# Substitutions in a minibinder against a bacterial recombinase

The starting design is a 74-residue helical minibinder that rests against a bacterial recombinase, mainly through helix 1, helix 3 and the loop preceding helix 3.

Target sequence: MKSRSPTKVETAWMAKLTELGCCVCWREYDVHTPTEIHHIDGKTKPEAHLKTIGLCYRHHREGVNNDRYVSRHPFKREFEKRYGTESSLLNWTRQQFE

Starting binder: MLSLREKSKRYHRRVFRKFLRAFPYEFKKGKKGSKKRKKAFKKMYKKAFPEYFSEEGINNYYRLFLKFLKELNQ

Computed backbone of the complex, before any changes:
């Protein structure tokens, strides 16, 4: 099953994520870093494009698991242990815009 | 006290002003986006964020930069 393109509302949400920066870098280091868009619930479900957070390359796809930091892909368990569940990161991210 | 949204906005706009100073011709007011404009942006992005080098990250930040340029024309 292929994912659909985001609507205008979903695109605006992802633009907000880009403006905010990596949620992990904010929480761990209090700094803004450029970010990628991570779909915490995959791309094919009805609200997938709203269940997204910003993660920088290091925390998203670099593929590192060491004492300094953990990348979400492929280390979901280790990532969530260190930084919080993906749902909690989404909730925290949403709170920045309330 | 500044929200994280305001801290982020101040930070990336400061970065973008540095980009404008480095490539004033490619980014000047009234000039539309082009391959040369995006190439100049990528050069400055790689200097500013060498640890966060990915095509997705660059493209996301470029869209933010274009929004910044649009706001300057107002």
């Amino acid at each position: 099953m292929k994912s659909r393109s985001p609507t205008k509302v979903e695109t605006a949400w992802m633009a907000k994520l880009t403006e905010l920066g990596c949620c992990v870098c904010w929480r761990e280091y209090d700094v803004h870093t450029p970010t990628e868009i991570h779909h915490i619930d995959g791309k094919t479900k009805p609200e997938a494009h709203l269940k997204t957070i910003g993660l920088c390359y290091r925390h998203h796809r670099e593929g590192v698991n060491n004492d300094r930091y953990v990348s979400r892909h492929p280390f979901k368990r280790e990532f969530e242990k260190r930084y919080g569940t993906e749902s909690s990161l989404l909730n925290w991210t949403r709170q920045q815009f309330e | 006290m500044l929200s994280l949204r305001e801290k982020s906005k101040r930070y990336h706009r400061r970065v973008f002003r540095k980009f404008l100073r480095a490539f004033p011709y490619e980014f000047k007011k009234g000039k539309k986006g082009s391959k040369k404009r995006k190439k100049a942006f990528k050069k400055m992005y790689k200097k500013a964020f060498p640890e966060y080098f990915s095509e997705e990250g660059i493209n996301n930040y470029y869209r933010l930069f274009l929004k910044f340029l649009k706001e300057l024309n107002q």

Helix 1 lies against the target's Leu20, Trp26, His32 and Trp92. Helix 2 and the loop meet target Pro34, with the loop continuing to Cys56, Tyr57 and Arg58. Helix 3 runs past target residues 32 to 37 and reaches Thr18 and Glu19.

All structures and binding changes here are computed rather than measured, reflecting how a structure prediction model rates each interface. Each mutant is made from, and compared with, the best design so far, called the parent.

## L64K

What happens when lysine replaces Leu64 in helix 3? The mutant is predicted to bind far worse. Leucine lies against the target's Thr18 and Glu19, and with lysine the binder cannot be placed reliably. A long, charged side chain may fit poorly here despite the nearby glutamate.

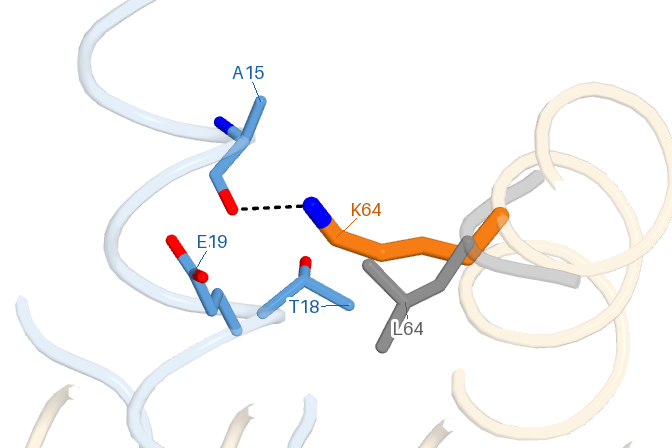
L64K, with the old side chain in gray, the new one in orange and target Ala15, Thr18 and Glu19 in blue. These views use one predicted model apiece and draw its polar contacts as dashes; the discussion ignores those that don't recur across predictions.

## E51Y

How does tyrosine fare in place of the loop's Glu51? It is predicted to diminish binding sharply. Either side chain touches target Arg58, but only glutamate complements its charge, which may explain the loss. Farther away, binder Lys67 also loses its salt bridge to target Glu19.

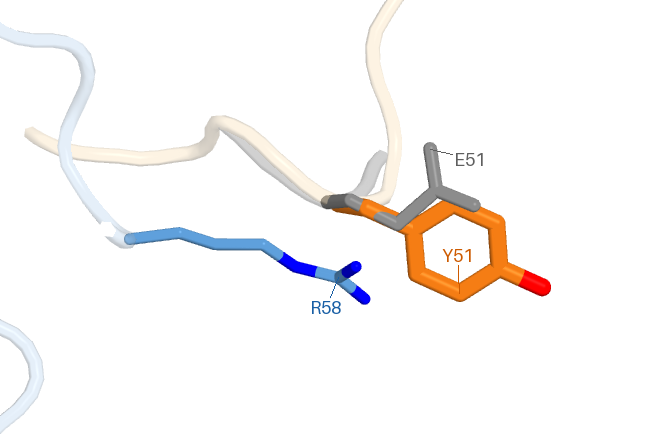
E51Y beside target Arg58.

## N60D

Can aspartate stand in for Asn60 in helix 3? Predicted binding is much worse. Asparagine hydrogen-bonds to the backbone of target Thr35, whereas aspartate only grazes Thr18, Glu36 and Ile37. The shapes are similar, so the likely causes are the missing amide donor and a new negative charge near target Glu36.

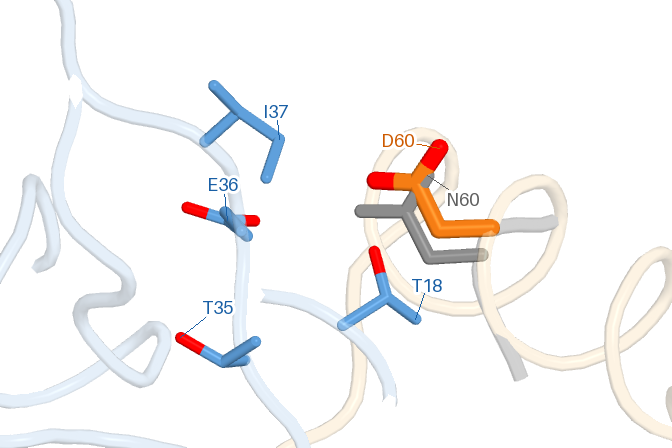
N60D among target Thr18, Thr35, Glu36 and Ile37.

## G57E

What if the binder's Gly57 becomes glutamate? This mutant is predicted to bind far worse. Glycine scarcely reaches target Thr35 and Glu36, while glutamate presses against them, and contacts shift as far away as helix 1. Bulk and negative charge beside an acidic residue probably disturb how the binder sits.

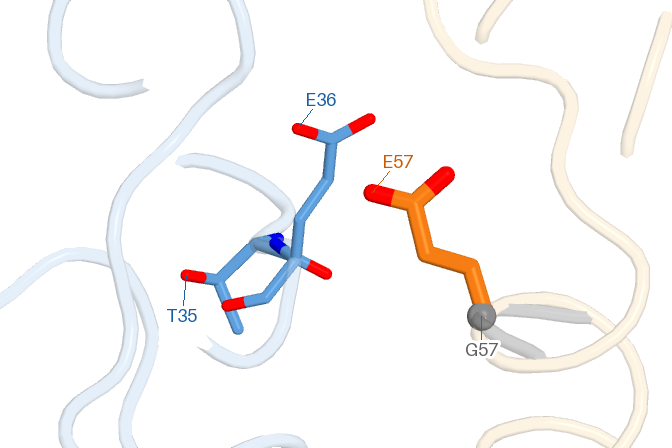
G57E near target Thr35 and Glu36, with the old binder laid onto the new pose.

## Y11Q

What does glutamine do in place of Tyr11 in helix 1? It is predicted to boost binding, and this mutant becomes the parent. Tyrosine simply rests against target His32. Glutamine keeps that contact and adds a hydrogen bond to the histidine's backbone, a plausible source of the gain, since loops often leave backbone groups free to pair with an amide. Binder His12 also comes to touch His32.

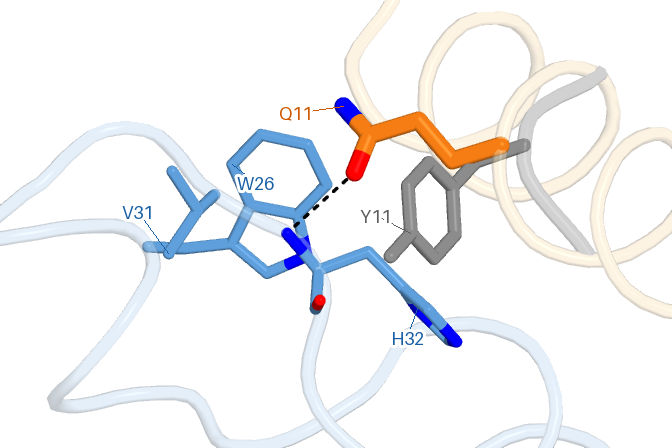
Y11Q with target Trp26, Val31 and His32.

## E51W

How does tryptophan compare with glutamate at binder position 51? The mutant is predicted to bind worse. Tryptophan still touches target Arg58, and other contacts are unchanged. As with tyrosine, a ring seems a poor exchange for a negative charge near this arginine.

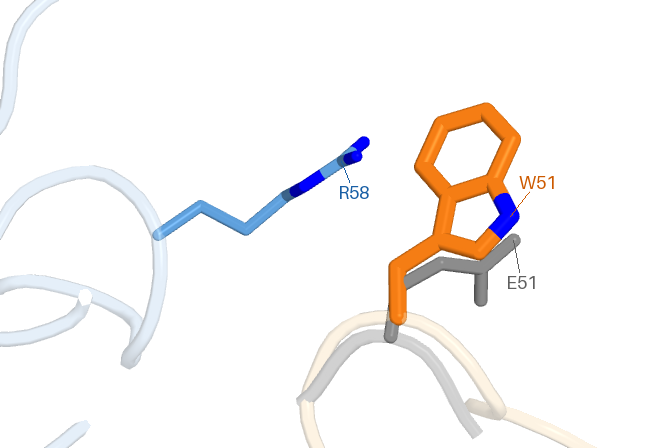
E51W beside target Arg58.

## L4D

What follows from turning the binder's Leu4 into aspartate? The substitution is predicted to diminish binding greatly. Leucine nestles against target Trp26 and Trp92. Aspartate loses Trp26 and sits close to target Asp30, so it probably trades hydrophobic packing for charge repulsion.

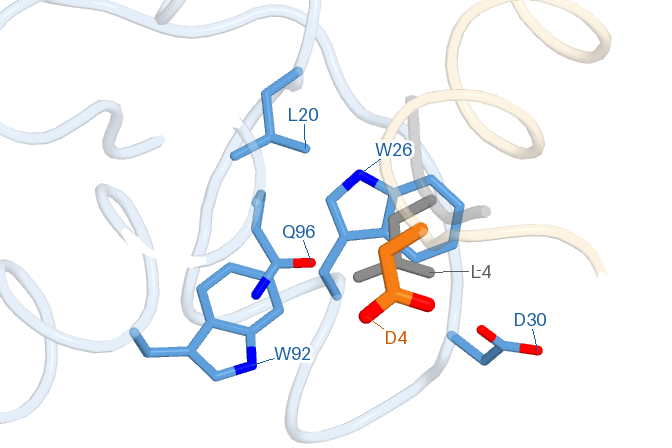
L4D among target Leu20, Trp26, Asp30, Trp92 and Gln96.

## Y61V

Can valine take over from Tyr61 in helix 3? The mutant is predicted to bind much worse. Tyrosine lies against target His32 and Pro34 and hydrogen-bonds to the histidine. With valine, no dependable pose emerges, perhaps because the short, branched side chain cannot reach across that surface.

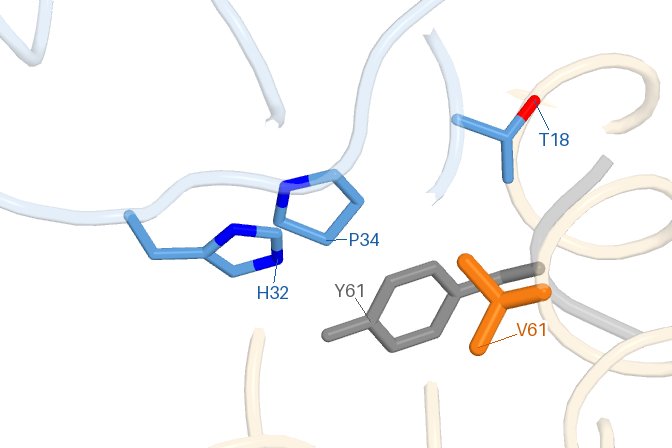
Y61V with target Thr18, His32 and Pro34.

## R5V

What is the effect of valine in place of the binder's Arg5? Predicted binding is about the same, so the parent stays. Arginine touches target Gln96 and Phe97, and valine reaches only Phe97. Neither the charge nor the Gln96 contact appears to matter much.

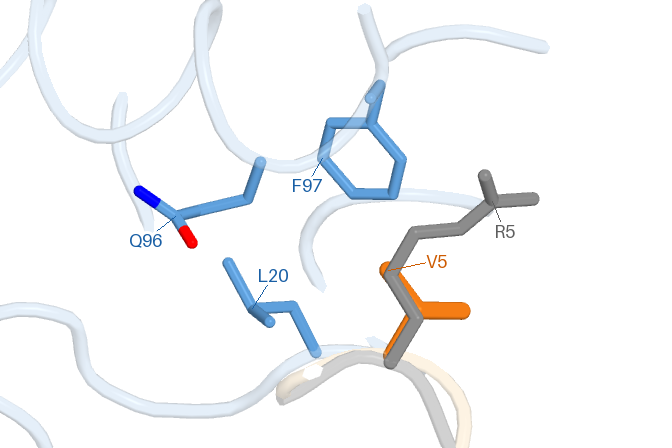
R5V near target Leu20, Gln96 and Phe97.

## Y52F

What happens when the loop's Tyr52 loses its hydroxyl to become phenylalanine? The mutant is predicted to bind about as well as the parent and is not kept. Either ring contacts target Thr33, Pro34, Cys56 and Arg58, suggesting that the hydroxyl adds little.

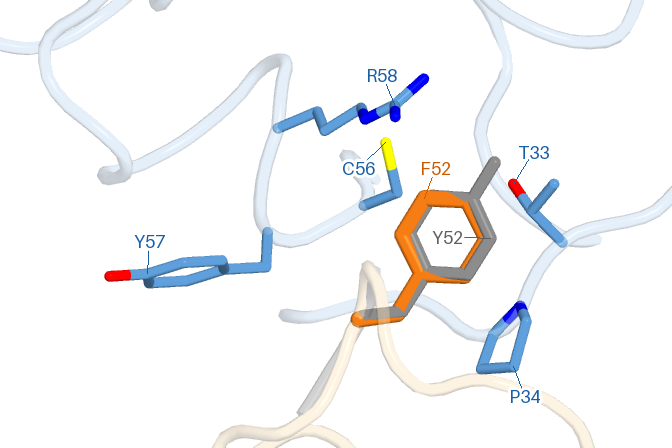
Y52F against target Thr33, Pro34, Cys56 and Arg58.

## H12N + N60D

How does the binder fare with asparagine at 12 and aspartate at 60? The pair is predicted to diminish binding. Asn12 exchanges contact with target His32 for a hydrogen bond to the backbone of Glu19. Asp60 again lacks the bond to target Thr35, and binder Gln11 loses its bond to His32. The earlier N60D result makes aspartate a likely contributor, but the effect of H12N is not isolated.

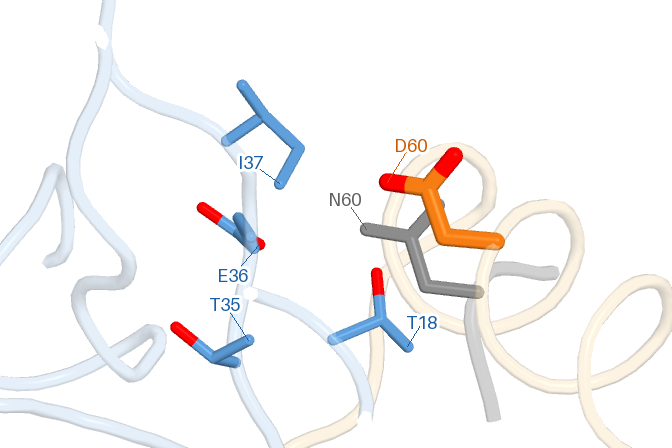
N60D in the double mutant, near target Thr18, Thr35, Glu36 and Ile37.

## S54D + L64N

What if the binder's Ser54 becomes aspartate while Leu64 becomes asparagine? Predicted binding is far worse. In the parent, serine hydrogen-bonds to target Glu36 and touches Tyr57, while leucine covers Thr18 and Glu19. The mutant has no trustworthy pose to inspect. Repulsion between aspartate and Glu36 is plausible, though either substitution could contribute.

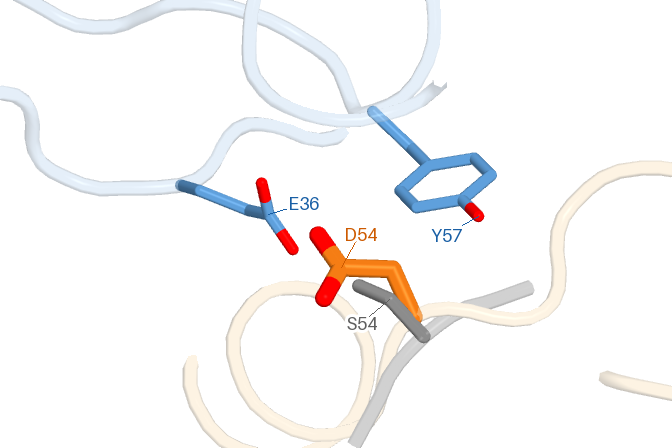
S54D near target Glu36 and Tyr57, with the mutant laid onto the parent's pose.

## L4V + K7E

What do valine at 4 and glutamate at 7 do in helix 1? Predicted binding hardly changes, and the parent is retained. Valine keeps leucine's contacts with target Trp26 and Trp92 and also touches Leu20 and Gln96. Glutamate still leans on Trp26 but gives up lysine's salt bridge to target Asp30. Packing may count for more than that bridge, although the substitutions could offset each other.

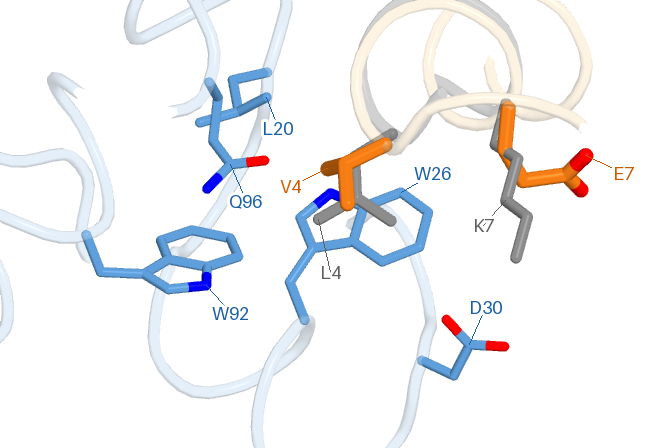
L4V + K7E with target Leu20, Trp26, Asp30, Trp92 and Gln96.

## E56H

How does histidine perform in place of Glu56 in helix 3? The mutant is predicted to bind far worse. Glutamate sits near the like-charged target Glu36, but it also hydrogen-bonds to the backbone of Ile37. Histidine keeps the Glu36 contact without that bond, which apparently matters more than relieving the repulsion.

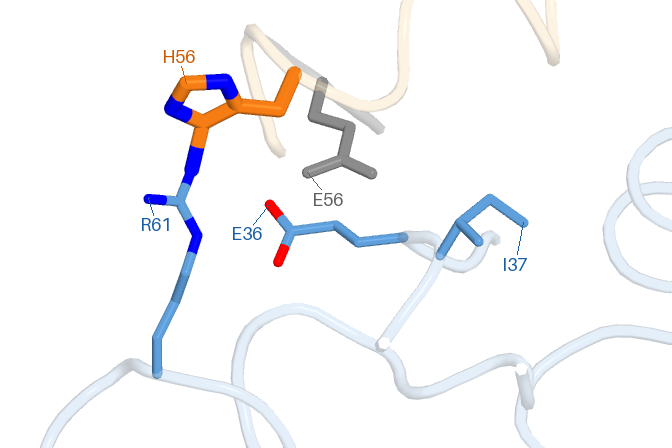
E56H near target Glu36, Ile37 and Arg61.

## H12Y + Y52N

What comes of putting tyrosine at binder position 12 and asparagine at 52? The mutant is predicted to bind better and becomes the parent, with Y11Q carried along. Tyr12 keeps histidine's contact with target His32 and extends to Glu19. Asn52 lets go of target Thr33 and Pro34, still touches Cys56 and Arg58, and hydrogen-bonds to the backbone of Tyr57 and Arg58. The gain could come from the broader packing, the backbone bonds or both.

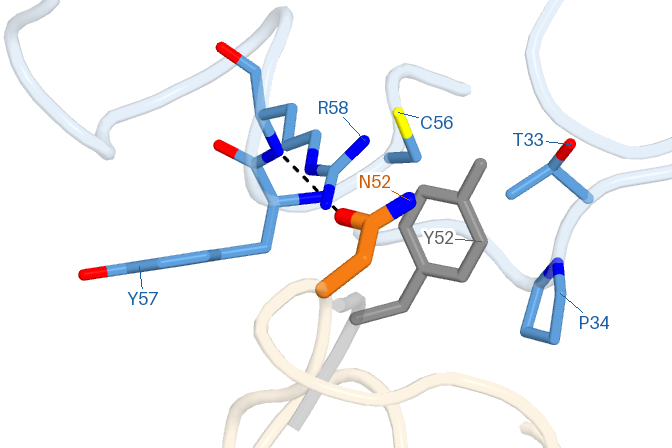
Y52N among target Thr33, Pro34, Cys56, Tyr57 and Arg58.

## R5L + S8A

How does helix 1 respond to leucine at 5 and alanine at 8? Predicted binding is essentially unchanged, and neither is kept. Leucine retains target Phe97 and swaps Gln96 for Glu19. Alanine stays against target Leu20 and Trp26 but lacks serine's hydrogen bonds to His32 and the backbone of Glu19 and Leu20. Those bonds may be dispensable, or offset by new contacts such as a bond from binder Tyr12 to Glu19.

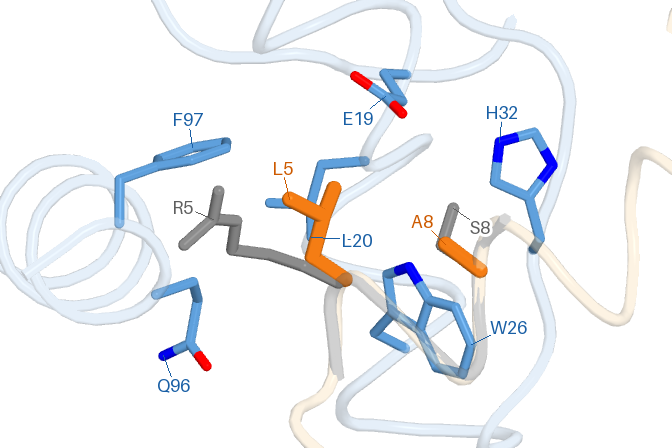
R5L + S8A with target Glu19, Leu20, Trp26, His32, Gln96 and Phe97.

## Y61F

Can phenylalanine take over from the binder's Tyr61? The mutant is predicted to bind about equally well, leaving the parent in place. The ring stays on target Pro34 but loses its packing and hydrogen bond with His32. Set beside the valine result, this suggests that a ring reaching Pro34 is the important feature.

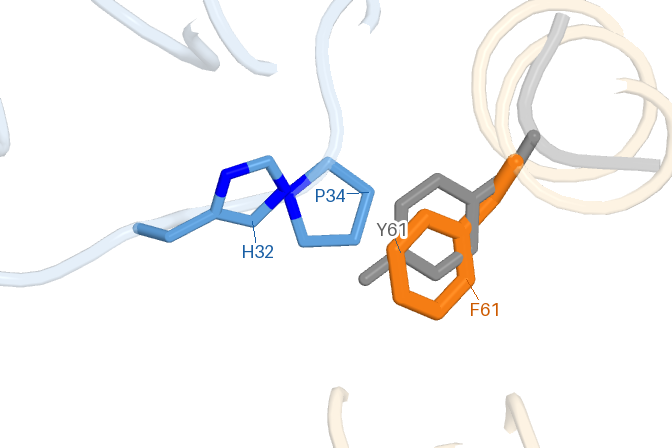
Y61F beside target His32 and Pro34.

## G57S + L64N

What happens with serine at 57 and asparagine at 64 in helix 3? Predicted binding holds roughly level, and the parent stays. Serine, like glycine, only brushes the target. Asparagine replaces leucine's packing on target Thr18 and Glu19 with hydrogen bonds to the side chain and backbone of Thr18. Position 64 therefore need not be hydrophobic. This casts suspicion on S54D in the earlier pair, although the parent has changed since then.

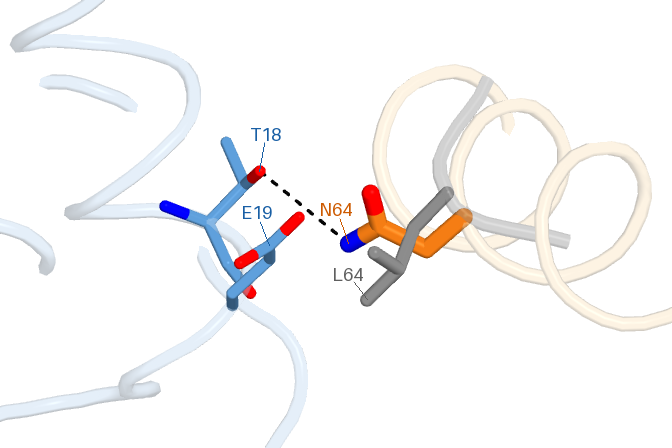
L64N beside target Thr18 and Glu19.

## K7R

What does arginine do in place of the binder's Lys7? Predicted binding is much the same, and the substitution is not carried forward. Both side chains lie along target Trp26 and form a salt bridge with Asp30, so they seem interchangeable here.

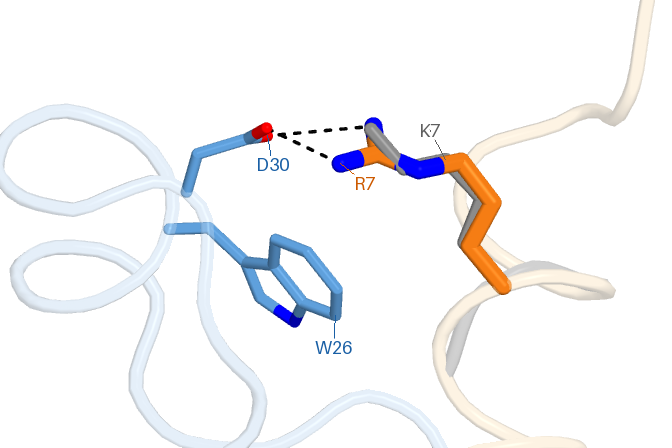
K7R with target Trp26 and Asp30.

## Y11Q + H12Y + Y52N

The best design overall carries these three substitutions. It has a confidently modelled interface and is predicted to bind better than the starting design.

Final binder: MLSLREKSKRQYRRVFRKFLRAFPYEFKKGKKGSKKRKKAFKKMYKKAFPENFSEEGINNYYRLFLKFLKELNQ

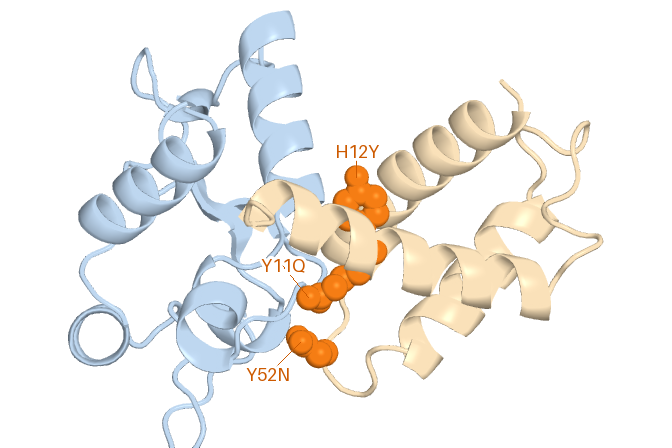
The final complex, with the target in pale blue, the binder in pale orange and the side chains changed by Y11Q + H12Y + Y52N as orange spheres.

## What this target wants from a binder

The predictions favor polar side chains that hydrogen-bond to the target's backbone: binder Gln11 to His32, Asn52 to Tyr57 and Arg58, Glu56 to Ile37, and Asn60 to Thr35. The support for Asn52 is shared with binder Tyr12, which spans target Glu19 and His32.

They also favor an aliphatic residue at binder position 4 against target Trp26 and Trp92, an aromatic ring at 61 over Pro34, and glutamate at 51 near Arg58. A small residue suits binder position 57, and serine remains the safer choice at 54. Position 64 accepts leucine or, in at least one setting, asparagine, while 5, 7 and 8 tolerate the substitutions tried.

The predictions disfavor new acidic side chains near the target's Asp30 or Glu36, as at binder positions 4, 57, 60 and possibly 54. That rule has limits, since glutamate is tolerated at 7 alongside L4V and is preferred to histidine at 56. Other choices to avoid are lysine at 64, valine at 61 and large aromatic rings at 51.